# Mutating an antibody Fv against a FeoA domain protein

The starting design was an antibody Fv seated against a FeoA domain-containing protein from Arsenicicoccus, covering its N-terminal stretch and neighbouring strands.

Target sequence: MPSLEDRVPLGSAPLRAPARVVEVVAAAAPRRRLAELGLRPGAVVQARSRTSGGGRVVAVDGSRIALDRATVSGLIVELADAELADVELTDVEGSAR

Starting design: VH: EVQLQESGPSLVKPSQTLSLTCSVTGDSITSEAWSWIRKFPGNKLEYMGYISKRGGTYYHPSLKSRISITRDTSKNQHYLQLSSVTTEDTATYYCANGSLEYWGEGTLVTVSA VL: DIVLTQSPATLSVTPGDSVSLSCRASQSIETLLHWYQQKSHESPRLLIKYAQFPESGIPSRFSGSGSGTDFTLSINSVETEDFGMYFCQQRFQKPYTFGGGTKLEIK

Here is the predicted structure of the unmutated complex.
Amino acid sequence: MPSLEDRVPLGSAPLRAPARVVEVVAAAAPRRRLAELGLRPGAVVQARSRTSGGGRVVAVDGSRIALDRATVSGLIVELADAELADVELTDVEGSAR
Amino acid sequence: EVQLQESGPSLVKPSQTLSLTCSVTGDSITSEAWSWIRKFPGNKLEYMGYISKRGGTYYHPSLKSRISITRDTSKNQHYLQLSSVTTEDTATYYCANGSLEYWGEGTLVTVSA
Amino acid sequence: DIVLTQSPATLSVTPGDSVSLSCRASQSIETLLHWYQQKSHESPRLLIKYAQFPESGIPSRFSGSGSGTDFTLSINSVETEDFGMYFCQQRFQKPYTFGGGTKLEIK
């Protein structure tokens, strides 16, 4: 498994691990649309759950966005420690809280 | 533009400590992880370890008892120390950033009695 | 440790040929596989990251594919400056490991 500060595609990041986007590898139009959703270098994100096609539901800017497999393969992130903001990323795990 | 340059002795005797310096220009050494890699005769590459942005270290398990990677943020340098060397440590030593996008020129270190 | 097996060990070609270099992992490494070129008397150069994404400035004749255990670096129409060593590396699991390399040489 990737360790703290390694760079990996978001599709390879552990679920519920905070990460910072370091690069968005996509064509210009998809890259711009991702940036409009808050998925740009510097953004704090977290993969929350898997989708059936190899994608991820991703928490960013207080929102949850379903991203397909191709997109999460090109979102390169650096895994981060607890210092990343975490409050907007805590509510989906269901029954416990 | 990030540039890395290794420096240190080219000849070290067995049982001594190999000490190398990597000087970094074009970026602060606290902005990324920094790695050491060596290439043995015969084109075998070994990832030796890194020092992270926050100063934590990782070392290859086979080297863990002999290796130290440190840094001096005021000089923008990071360092490799490898103790108790043998002829099997003869290699070209490279420093690189954590993602291995930028590499130094490499320095050949020969361990010989 | 994850072993990366590169084949062939040596590949002799004429400029203009298209070639494929293989890297096979001893267990799944997902897409955390990177390709490096090392020419004589030079440092390694990152070519392809995360199995499929060229590094900035890499000529378009280089491409990468694969996931899991089987990975390929393709060079479409080899040029004379492409001769040298090619290494794969995994950063899926520590210790990070390199393959043994493929030497691309002129026929």
């Amino acid at each position: 498994m990737p360790s703290l500060e390694d760079r990996v595609p978001l599709g390879s990041a552990p679920l519920r691990a905070p990460a910072r986007v370091v690069e968005v590898v996509a064509a210009a139009a998809p890259r711009r649309r991702l940036a409009e959703l808050g998925l740009r270098p510097g953004a704090v994100v977290q993969a929350r759950s898997r989708t059936s096609g190899g994608g991820r539901v991703v928490a960013v800017d207080g929102s949850r966005i379903a991203l397909d497999r191709a997109t999460v393969s090109g979102l390169i992130v650096e895994l981060a420690d607890a210092e990343l903001a975490d409050v907007e990323l805590t509510d989906v795990e269901g029954s416990a809280r | 533009e990030v540039q890395l340059q290794e420096s240190g002795p080219s000849l070290v005797k067995p049982s001594q400590t190999l000490s190398l310096t990597c000087s970094v220009t074009g970026d602060s050494i606290t902005s990324e992880a920094w790695s050491w890699i060596r290439k043995f005769p015969g084109n075998k590459l070994e990832y030796m370890g890194y020092i992270s942005k926050r100063g934590g270290t990782y070392y290859h398990p086979s080297l863990k008892s002999r290796i130290s990677i440190t840094r001096d943020t005021s000089k923008n340098q990071h360092y490799l120390q490898l103790s108790s060397v043998t002829t099997e440590d003869t290699a070209t030593y490279y420093c690189a950033n954590g993602s291995l996008e930028y590499w130094g020129e490499g320095t050949l270190v020969t361990v010989s009695a | 440790d994850i072993v990366l097996t590169q084949s062939p060990a040596t590949l002799s070609v004429t400029p203009g040929d298209s070639v494929s270099l293989s890297c096979r992992a001893s267990q799944s490494i997902e897409t955390l596989l990177h390709w490096y070129q090392q020419k004589s008397h030079e440092s390694p150069r990152l070519l392809i990251k995360y199995a499929q994404f060229p590094e900035s400035g890499i000529p378009s004749r280089f491409s990468g594919s694969g996931s899991g255990t089987d990975f390929t670096l393709s060079i479409n129409s080899v040029e004379t400056e492409d001769f040298g060593m090619y290494f794969c590396q995994q950063r899926f699991q520590k210790p990070y490991t390199f393959g043994g390399g493929t030497k691309l040489e002129i026929k």

Binder residues carry H: (heavy) or L: (light) and are numbered sequentially along each chain; unprefixed residues belong to the target. The heavy chain's CDR-H2 loop faced acidic Glu5, Glu78, Asp81 and Glu83, while two CDR-L2 aromatic rings covered a largely nonpolar surface including Val8, Pro9, Val25 and Ile76.

All structures and binding effects here were computed, not measured, and may be mistaken. Each step mutated the template, meaning the best design so far.

## Step 1: L:Leu32Ile and L:Phe53Lys

L:Leu32 rested on Val8, and L:Phe53 on Val25, Ser73 and Gly74. Predicted binding strength fell far below the template's. No reliable pose emerged, though lysine's charge plausibly suited the uncharged patch poorly.

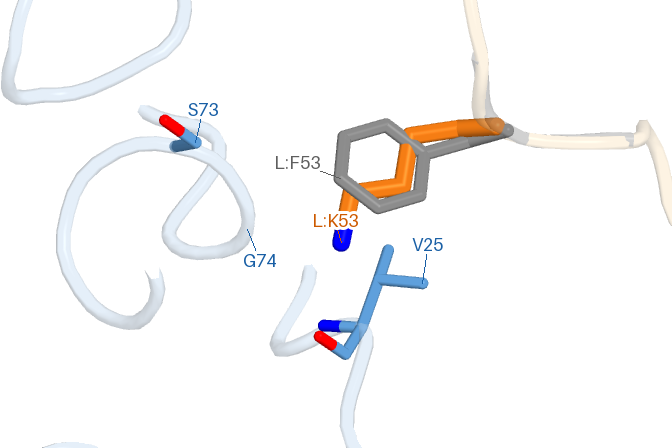
L:Phe53Lys is overlaid on the template's pose near Val25, Ser73 and Gly74, with the old side chain gray, the new orange and target residues blue. Throughout, dashed lines are the polar contacts of just the one model drawn; the text counts only contacts that most of the models share.

## Step 2: H:Lys53Tyr, L:Glu30Asn and L:Lys94Arg

H:Lys53 contacted Glu5 and formed a salt bridge with Glu78; L:Glu30 and L:Lys94 hydrogen-bonded to Ser12 and Ser3, respectively. The variant was predicted to bind much less tightly. Its placement was uncertain, but losing the charge opposite Glu78 may have contributed.

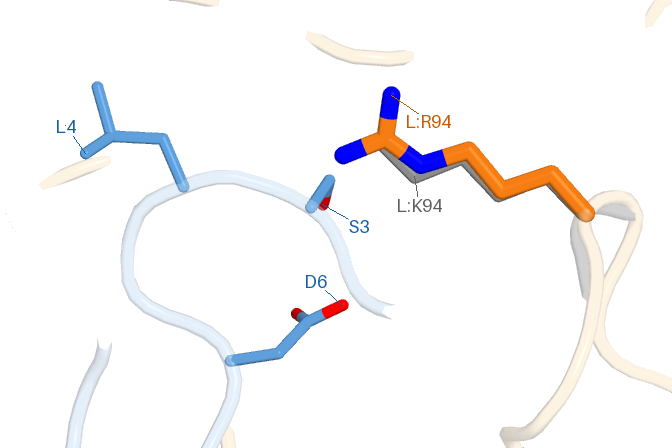
L:Lys94Arg is overlaid near Ser3, Leu4 and Asp6.

## Step 3: H:Arg54Leu and L:Lys49Tyr

H:Arg54 paired with Asp81 and Glu83, and the framework residue L:Lys49 with Glu23. After these mutations, the binder was expected to hold far more loosely. Its contacts were unresolved, but neither neutral replacement could have kept a salt bridge.

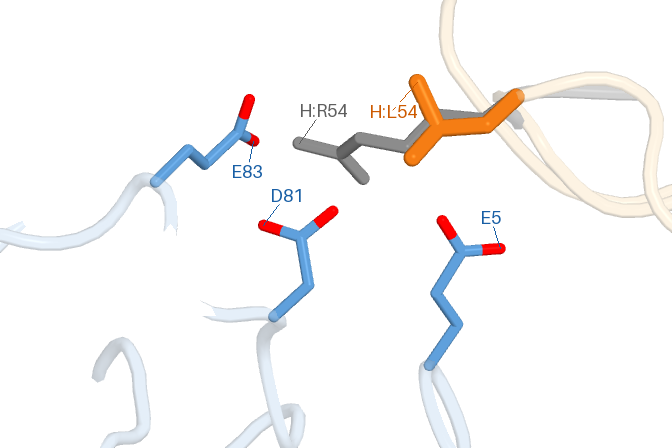
H:Arg54Leu is overlaid near Glu5, Asp81 and Glu83.

## Step 4: H:Ser52His and H:Arg54Leu

H:Ser52 hydrogen-bonded to Glu5, close to the salt bridges of H:Arg54. Together, the mutations greatly hindered predicted binding and left no dependable pose. Suspicion again fell on H:Arg54Leu, although it was never tested alone.

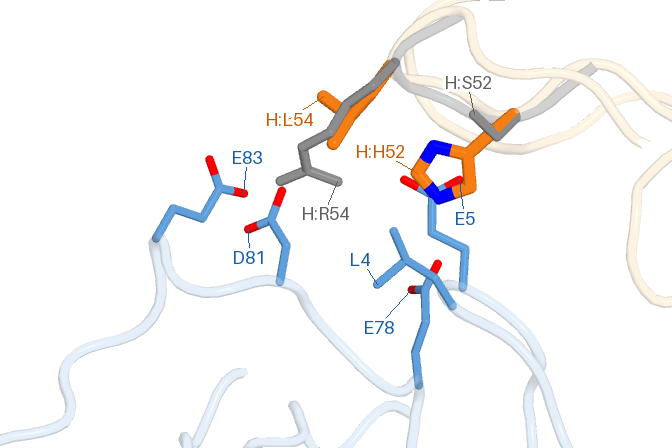
H:Ser52His and H:Arg54Leu are overlaid near Glu5, Glu78, Asp81 and Glu83.

## Step 5: L:Lys49Arg and L:Tyr96Arg

L:Lys49 paired with Glu23, and L:Tyr96 hydrogen-bonded to Asp6. The computed outcome was strongly negative, with no trustworthy pose. Both arginines offered positive charge to acidic partners, so charge matching alone was apparently insufficient.

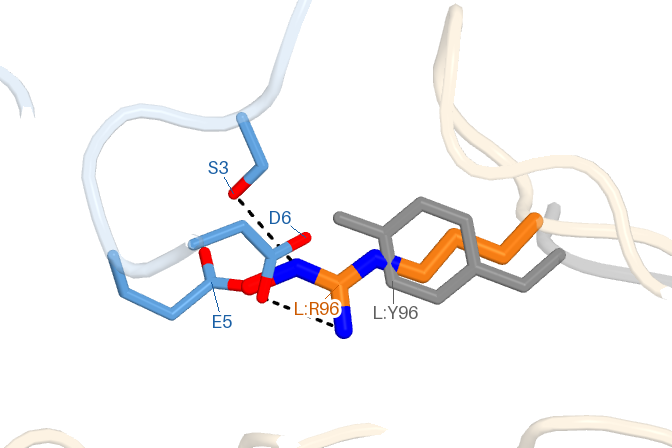
L:Tyr96Arg appears with Ser3, Glu5 and Asp6.

## Step 6: L:Phe53Leu

The L:Phe53 ring lay across Val25, Ser73 and Gly74. With leucine, modelled binding seemed far weaker, and the binder could not be placed reliably. This single mutation suggested that hydrophobicity was not enough. Glycine leaves the backbone exposed, and a flat ring may cover such a surface better than a branched chain.

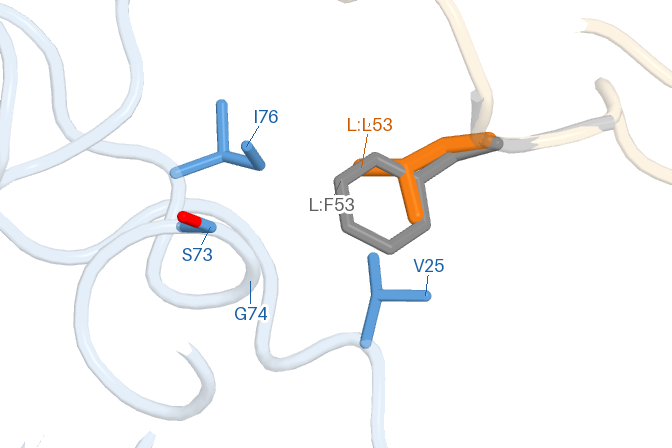
L:Phe53Leu is overlaid near Val25, Ser73, Gly74 and Ile76.

## Step 7: H:Ser99Lys, L:Leu32Lys and L:Phe53Tyr

H:Ser99 grazed Arg7, L:Leu32 met Val8, and L:Phe53 covered the Val25 patch. This variant was predicted to bind far less tightly, and its pose was unsettled. Lysine near positive Arg7, lysine against nonpolar Val8, or the added tyrosine hydroxyl could each have been responsible.

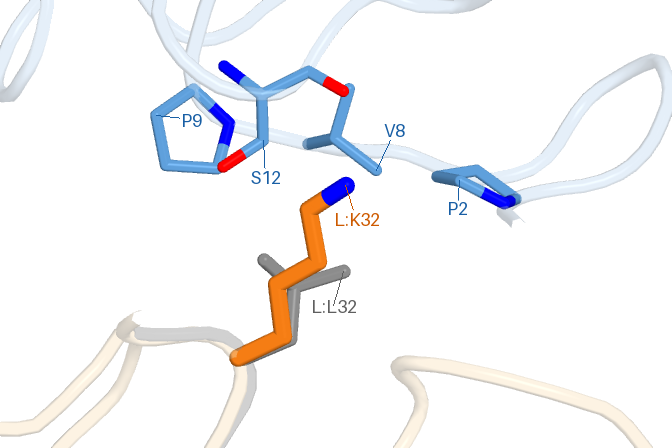
L:Leu32Lys is overlaid near Pro2, Val8, Pro9 and Ser12.

## Step 8: H:Tyr50Arg, H:Ser99Asp and L:Tyr96Met

H:Tyr50 brushed Ser3 and Leu4, H:Ser99 grazed Arg7, and L:Tyr96 hydrogen-bonded to Asp6. Afterward, the binder was expected to hold more loosely. No reliable contacts were available to explain why, and the starting design remained the template.

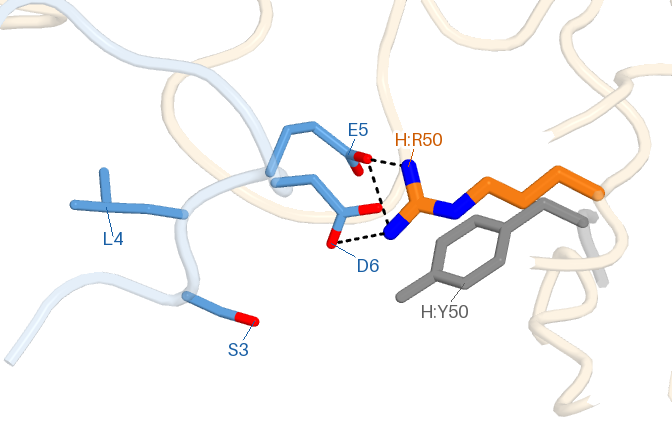
H:Tyr50Arg appears with Ser3, Leu4, Glu5 and Asp6.

## Step 9: L:Tyr50Phe

L:Tyr50 sat against Arg7, Val8, Pro9 and Ile76 and hydrogen-bonded to the Arg7 backbone. Removing its hydroxyl helped predicted binding, and the variant became the template. Phenylalanine lost the bond but kept the packing. A partly buried hydroxyl must give up water, and this bond perhaps had not repaid that cost.

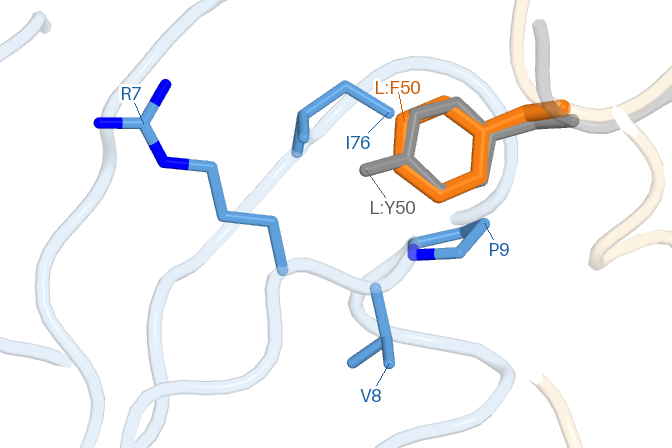
L:Tyr50Phe appears with Arg7, Val8, Pro9 and Ile76.

## Step 10: L:Pro54Ala and L:Arg91Ser

Neither original residue touched the target consistently. The computed outcome was positive for binding, and both mutations were carried forward. The replacements also lacked steady contacts, leaving the gain unexplained; an indirect effect on loop shape was one possibility.

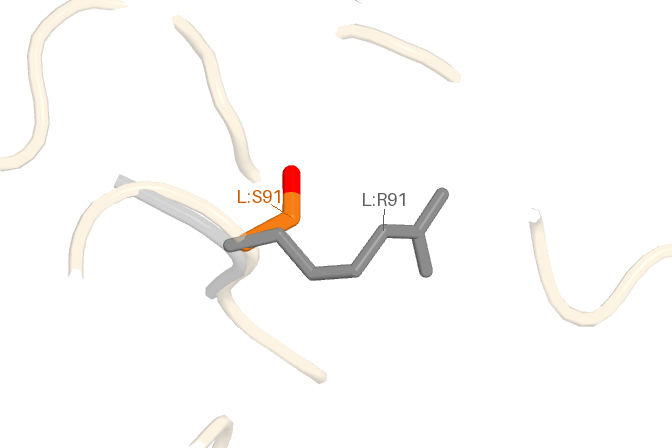
L:Arg91Ser appears with no target residue close enough to draw.

## Step 11: L:Leu32Ile and L:Lys49Tyr

L:Leu32 now touched Val8 and Pro9, while L:Lys49 still paired with Glu23. Predicted binding strength dropped far below the template's. L:Ile32 kept only Pro9, and L:Tyr49 lay against Glu23 with a hydrogen bond replacing the salt bridge. The binder shifted, losing hydrogen bonds from H:Lys53 to Glu5, L:Lys94 to Ser3 and L:Tyr96 to Asp6. One or both original residues had probably helped position the whole interface.

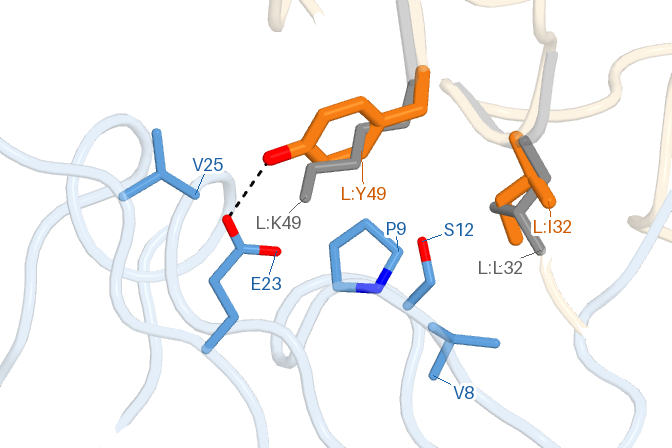
L:Leu32Ile and L:Lys49Tyr appear with Val8, Pro9 and Glu23.

## Step 12: H:Ala33Asn, L:Lys49Asn and L:Lys94Asn

H:Ala33 just reached Glu5, L:Lys49 paired with Glu23, and L:Lys94 hydrogen-bonded to Ser3. The variant was modelled as binding much less tightly, without a dependable pose. Removing two positive charges opposite an acidic surface was a plausible cause.

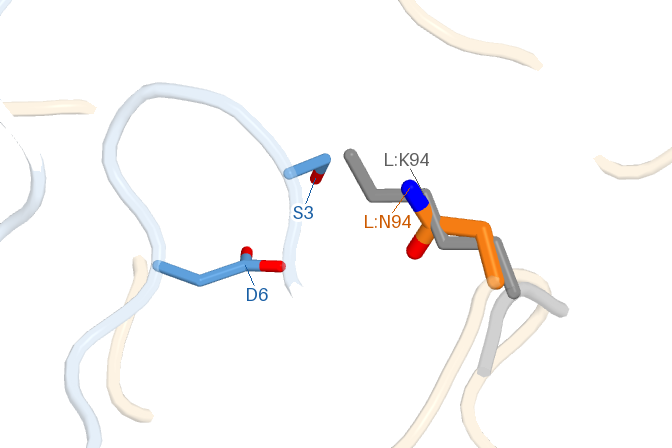
L:Lys94Asn is overlaid near Ser3 and Asp6.

## Step 13: H:Ser52Lys

In this template, H:Ser52 only grazed Glu5. With lysine, the binder was expected to bind about as before, so the mutation was not kept. H:Lys52 leaned on Glu5 and H:Tyr50 gained a hydrogen bond to Asp6, but H:Lys53 lay near positive Arg20. That repulsion may have offset the gains.

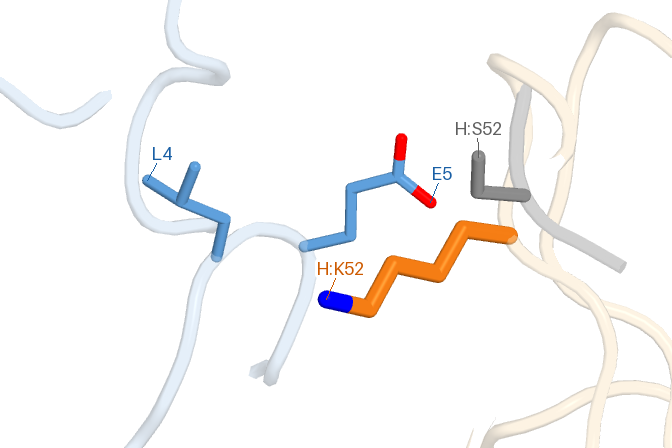
H:Ser52Lys appears with Leu4 and Glu5.

## Step 14: H:Ser52Arg and L:Tyr96His

H:Ser52 made slight contact with Glu5, and L:Tyr96 hydrogen-bonded to Asp6. The pair of mutations helped predicted binding and entered the template. H:Arg52 lay against Leu4 and Glu5, whereas L:His96 had no persistent contact. The broader packing may have outweighed the lost bond, though neither mutation was isolated.

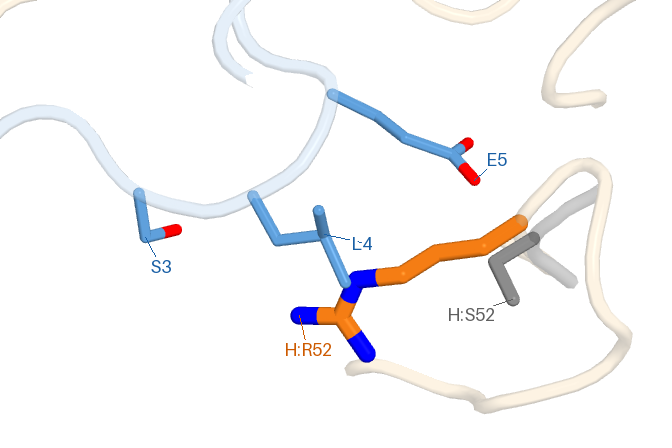
H:Ser52Arg appears with Ser3, Leu4 and Glu5.

## Step 15: L:Glu30His and L:Phe53Leu

L:Glu30 hydrogen-bonded to Ser12, and L:Phe53 still covered the Val25 patch. The computed outcome was strongly negative, and the pose uncertain. Given step 6, losing the ring could have sufficed, so the histidine's effect remained unknown.

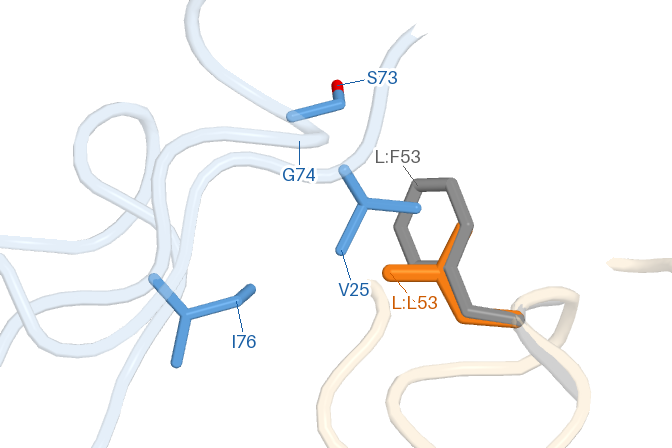
L:Phe53Leu is overlaid beside Val25, Ser73, Gly74 and Ile76.

## Step 16: H:Arg52Ile, H:Glu101Tyr and L:Gln93His

H:Arg52 rested on Leu4 and Glu5, H:Glu101 formed a salt bridge with Arg7, and L:Gln93 brushed Met1. Predicted binding strength rose above the template's, and all three mutations were kept.

H:Ile52 preserved the packing, suggesting that this position needed bulk more than charge. H:Tyr101 made no steady contact, and L:His93 still only brushed Met1. Elsewhere, H:Tyr50 gained a hydrogen bond to Asp6, H:Arg54 gained a backbone hydrogen bond to Glu5, and L:Phe92 settled against Pro2. These gains may have outweighed the loss of the Arg7 salt bridges from both H:Glu101 and H:Glu32.

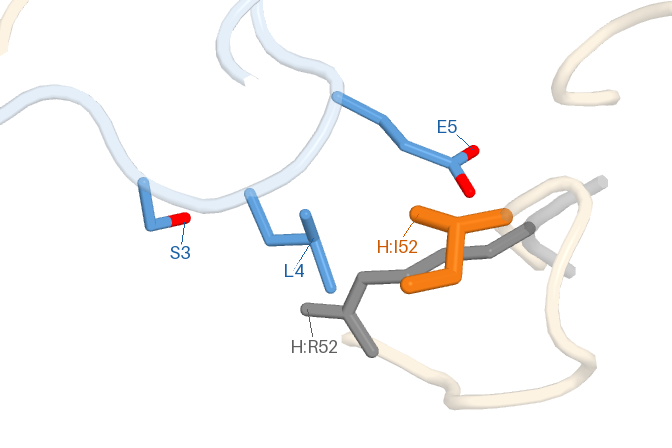
H:Arg52Ile appears with Ser3, Leu4 and Glu5.

## Step 17: H:Lys53Arg, H:Tyr58Ser and L:Phe50Thr

H:Lys53 held Glu5 and Glu78 despite nearby Arg20, H:Tyr58 had no steady contact, and L:Phe50 covered Arg7, Val8, Pro9 and Ile76. The variant was predicted to bind far less tightly and could not be placed reliably. Threonine was probably too small to replace the ring, although the other mutations may have contributed.

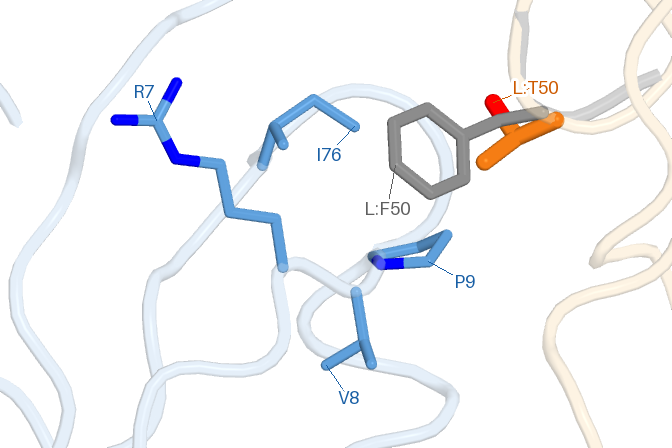
L:Phe50Thr is overlaid near Arg7, Val8, Pro9 and Ile76.

## What the predictions favored

The best design came from step 16 and was predicted to bind far better than the start, with a confidently modelled interface. It carried H:Ser52Ile, H:Glu101Tyr, L:Tyr50Phe, L:Pro54Ala, L:Arg91Ser, L:Gln93His and L:Tyr96His.

Final design: VH: EVQLQESGPSLVKPSQTLSLTCSVTGDSITSEAWSWIRKFPGNKLEYMGYIIKRGGTYYHPSLKSRISITRDTSKNQHYLQLSSVTTEDTATYYCANGSLYYWGEGTLVTVSA VL: DIVLTQSPATLSVTPGDSVSLSCRASQSIETLLHWYQQKSHESPRLLIKFAQFAESGIPSRFSGSGSGTDFTLSINSVETEDFGMYFCQQSFHKPHTFGGGTKLEIK

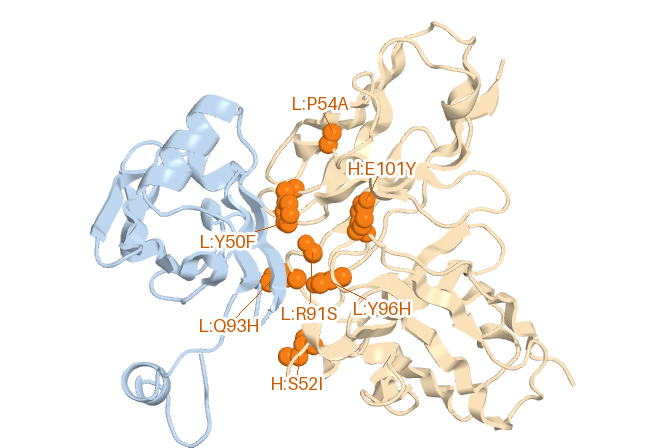
The final complex shows the target in pale blue and the binder in pale orange, with side chains that differ from the start as orange spheres.

The clearest preferences, each supported by a single mutation, were for L:Phe50 over tyrosine against Val8, Pro9 and Ile76, and for L:Phe53 over leucine against Val25, Ser73 and Gly74. Combined mutations more tentatively favored keeping L:Leu32 and placing a larger side chain, such as isoleucine, at H:52 against Leu4 and Glu5.

Around this packing, the predictions favored positive partners for the target's acids: L:Lys49 for Glu23, H:Lys53 for Glu78, H:Arg54 for Asp81 and L:Lys94 for Asp6. Hydrogen bonds from H:Tyr50 to Asp6, L:Glu30 to Ser12 and the L:Phe92 backbone to Met1 added to the modelled interface. Some polar contacts appeared expendable, including those to Arg7. The changes to avoid, by these predictions, were removing either CDR-L2 ring, putting charge on the nonpolar patches, and neutralizing those positive partners.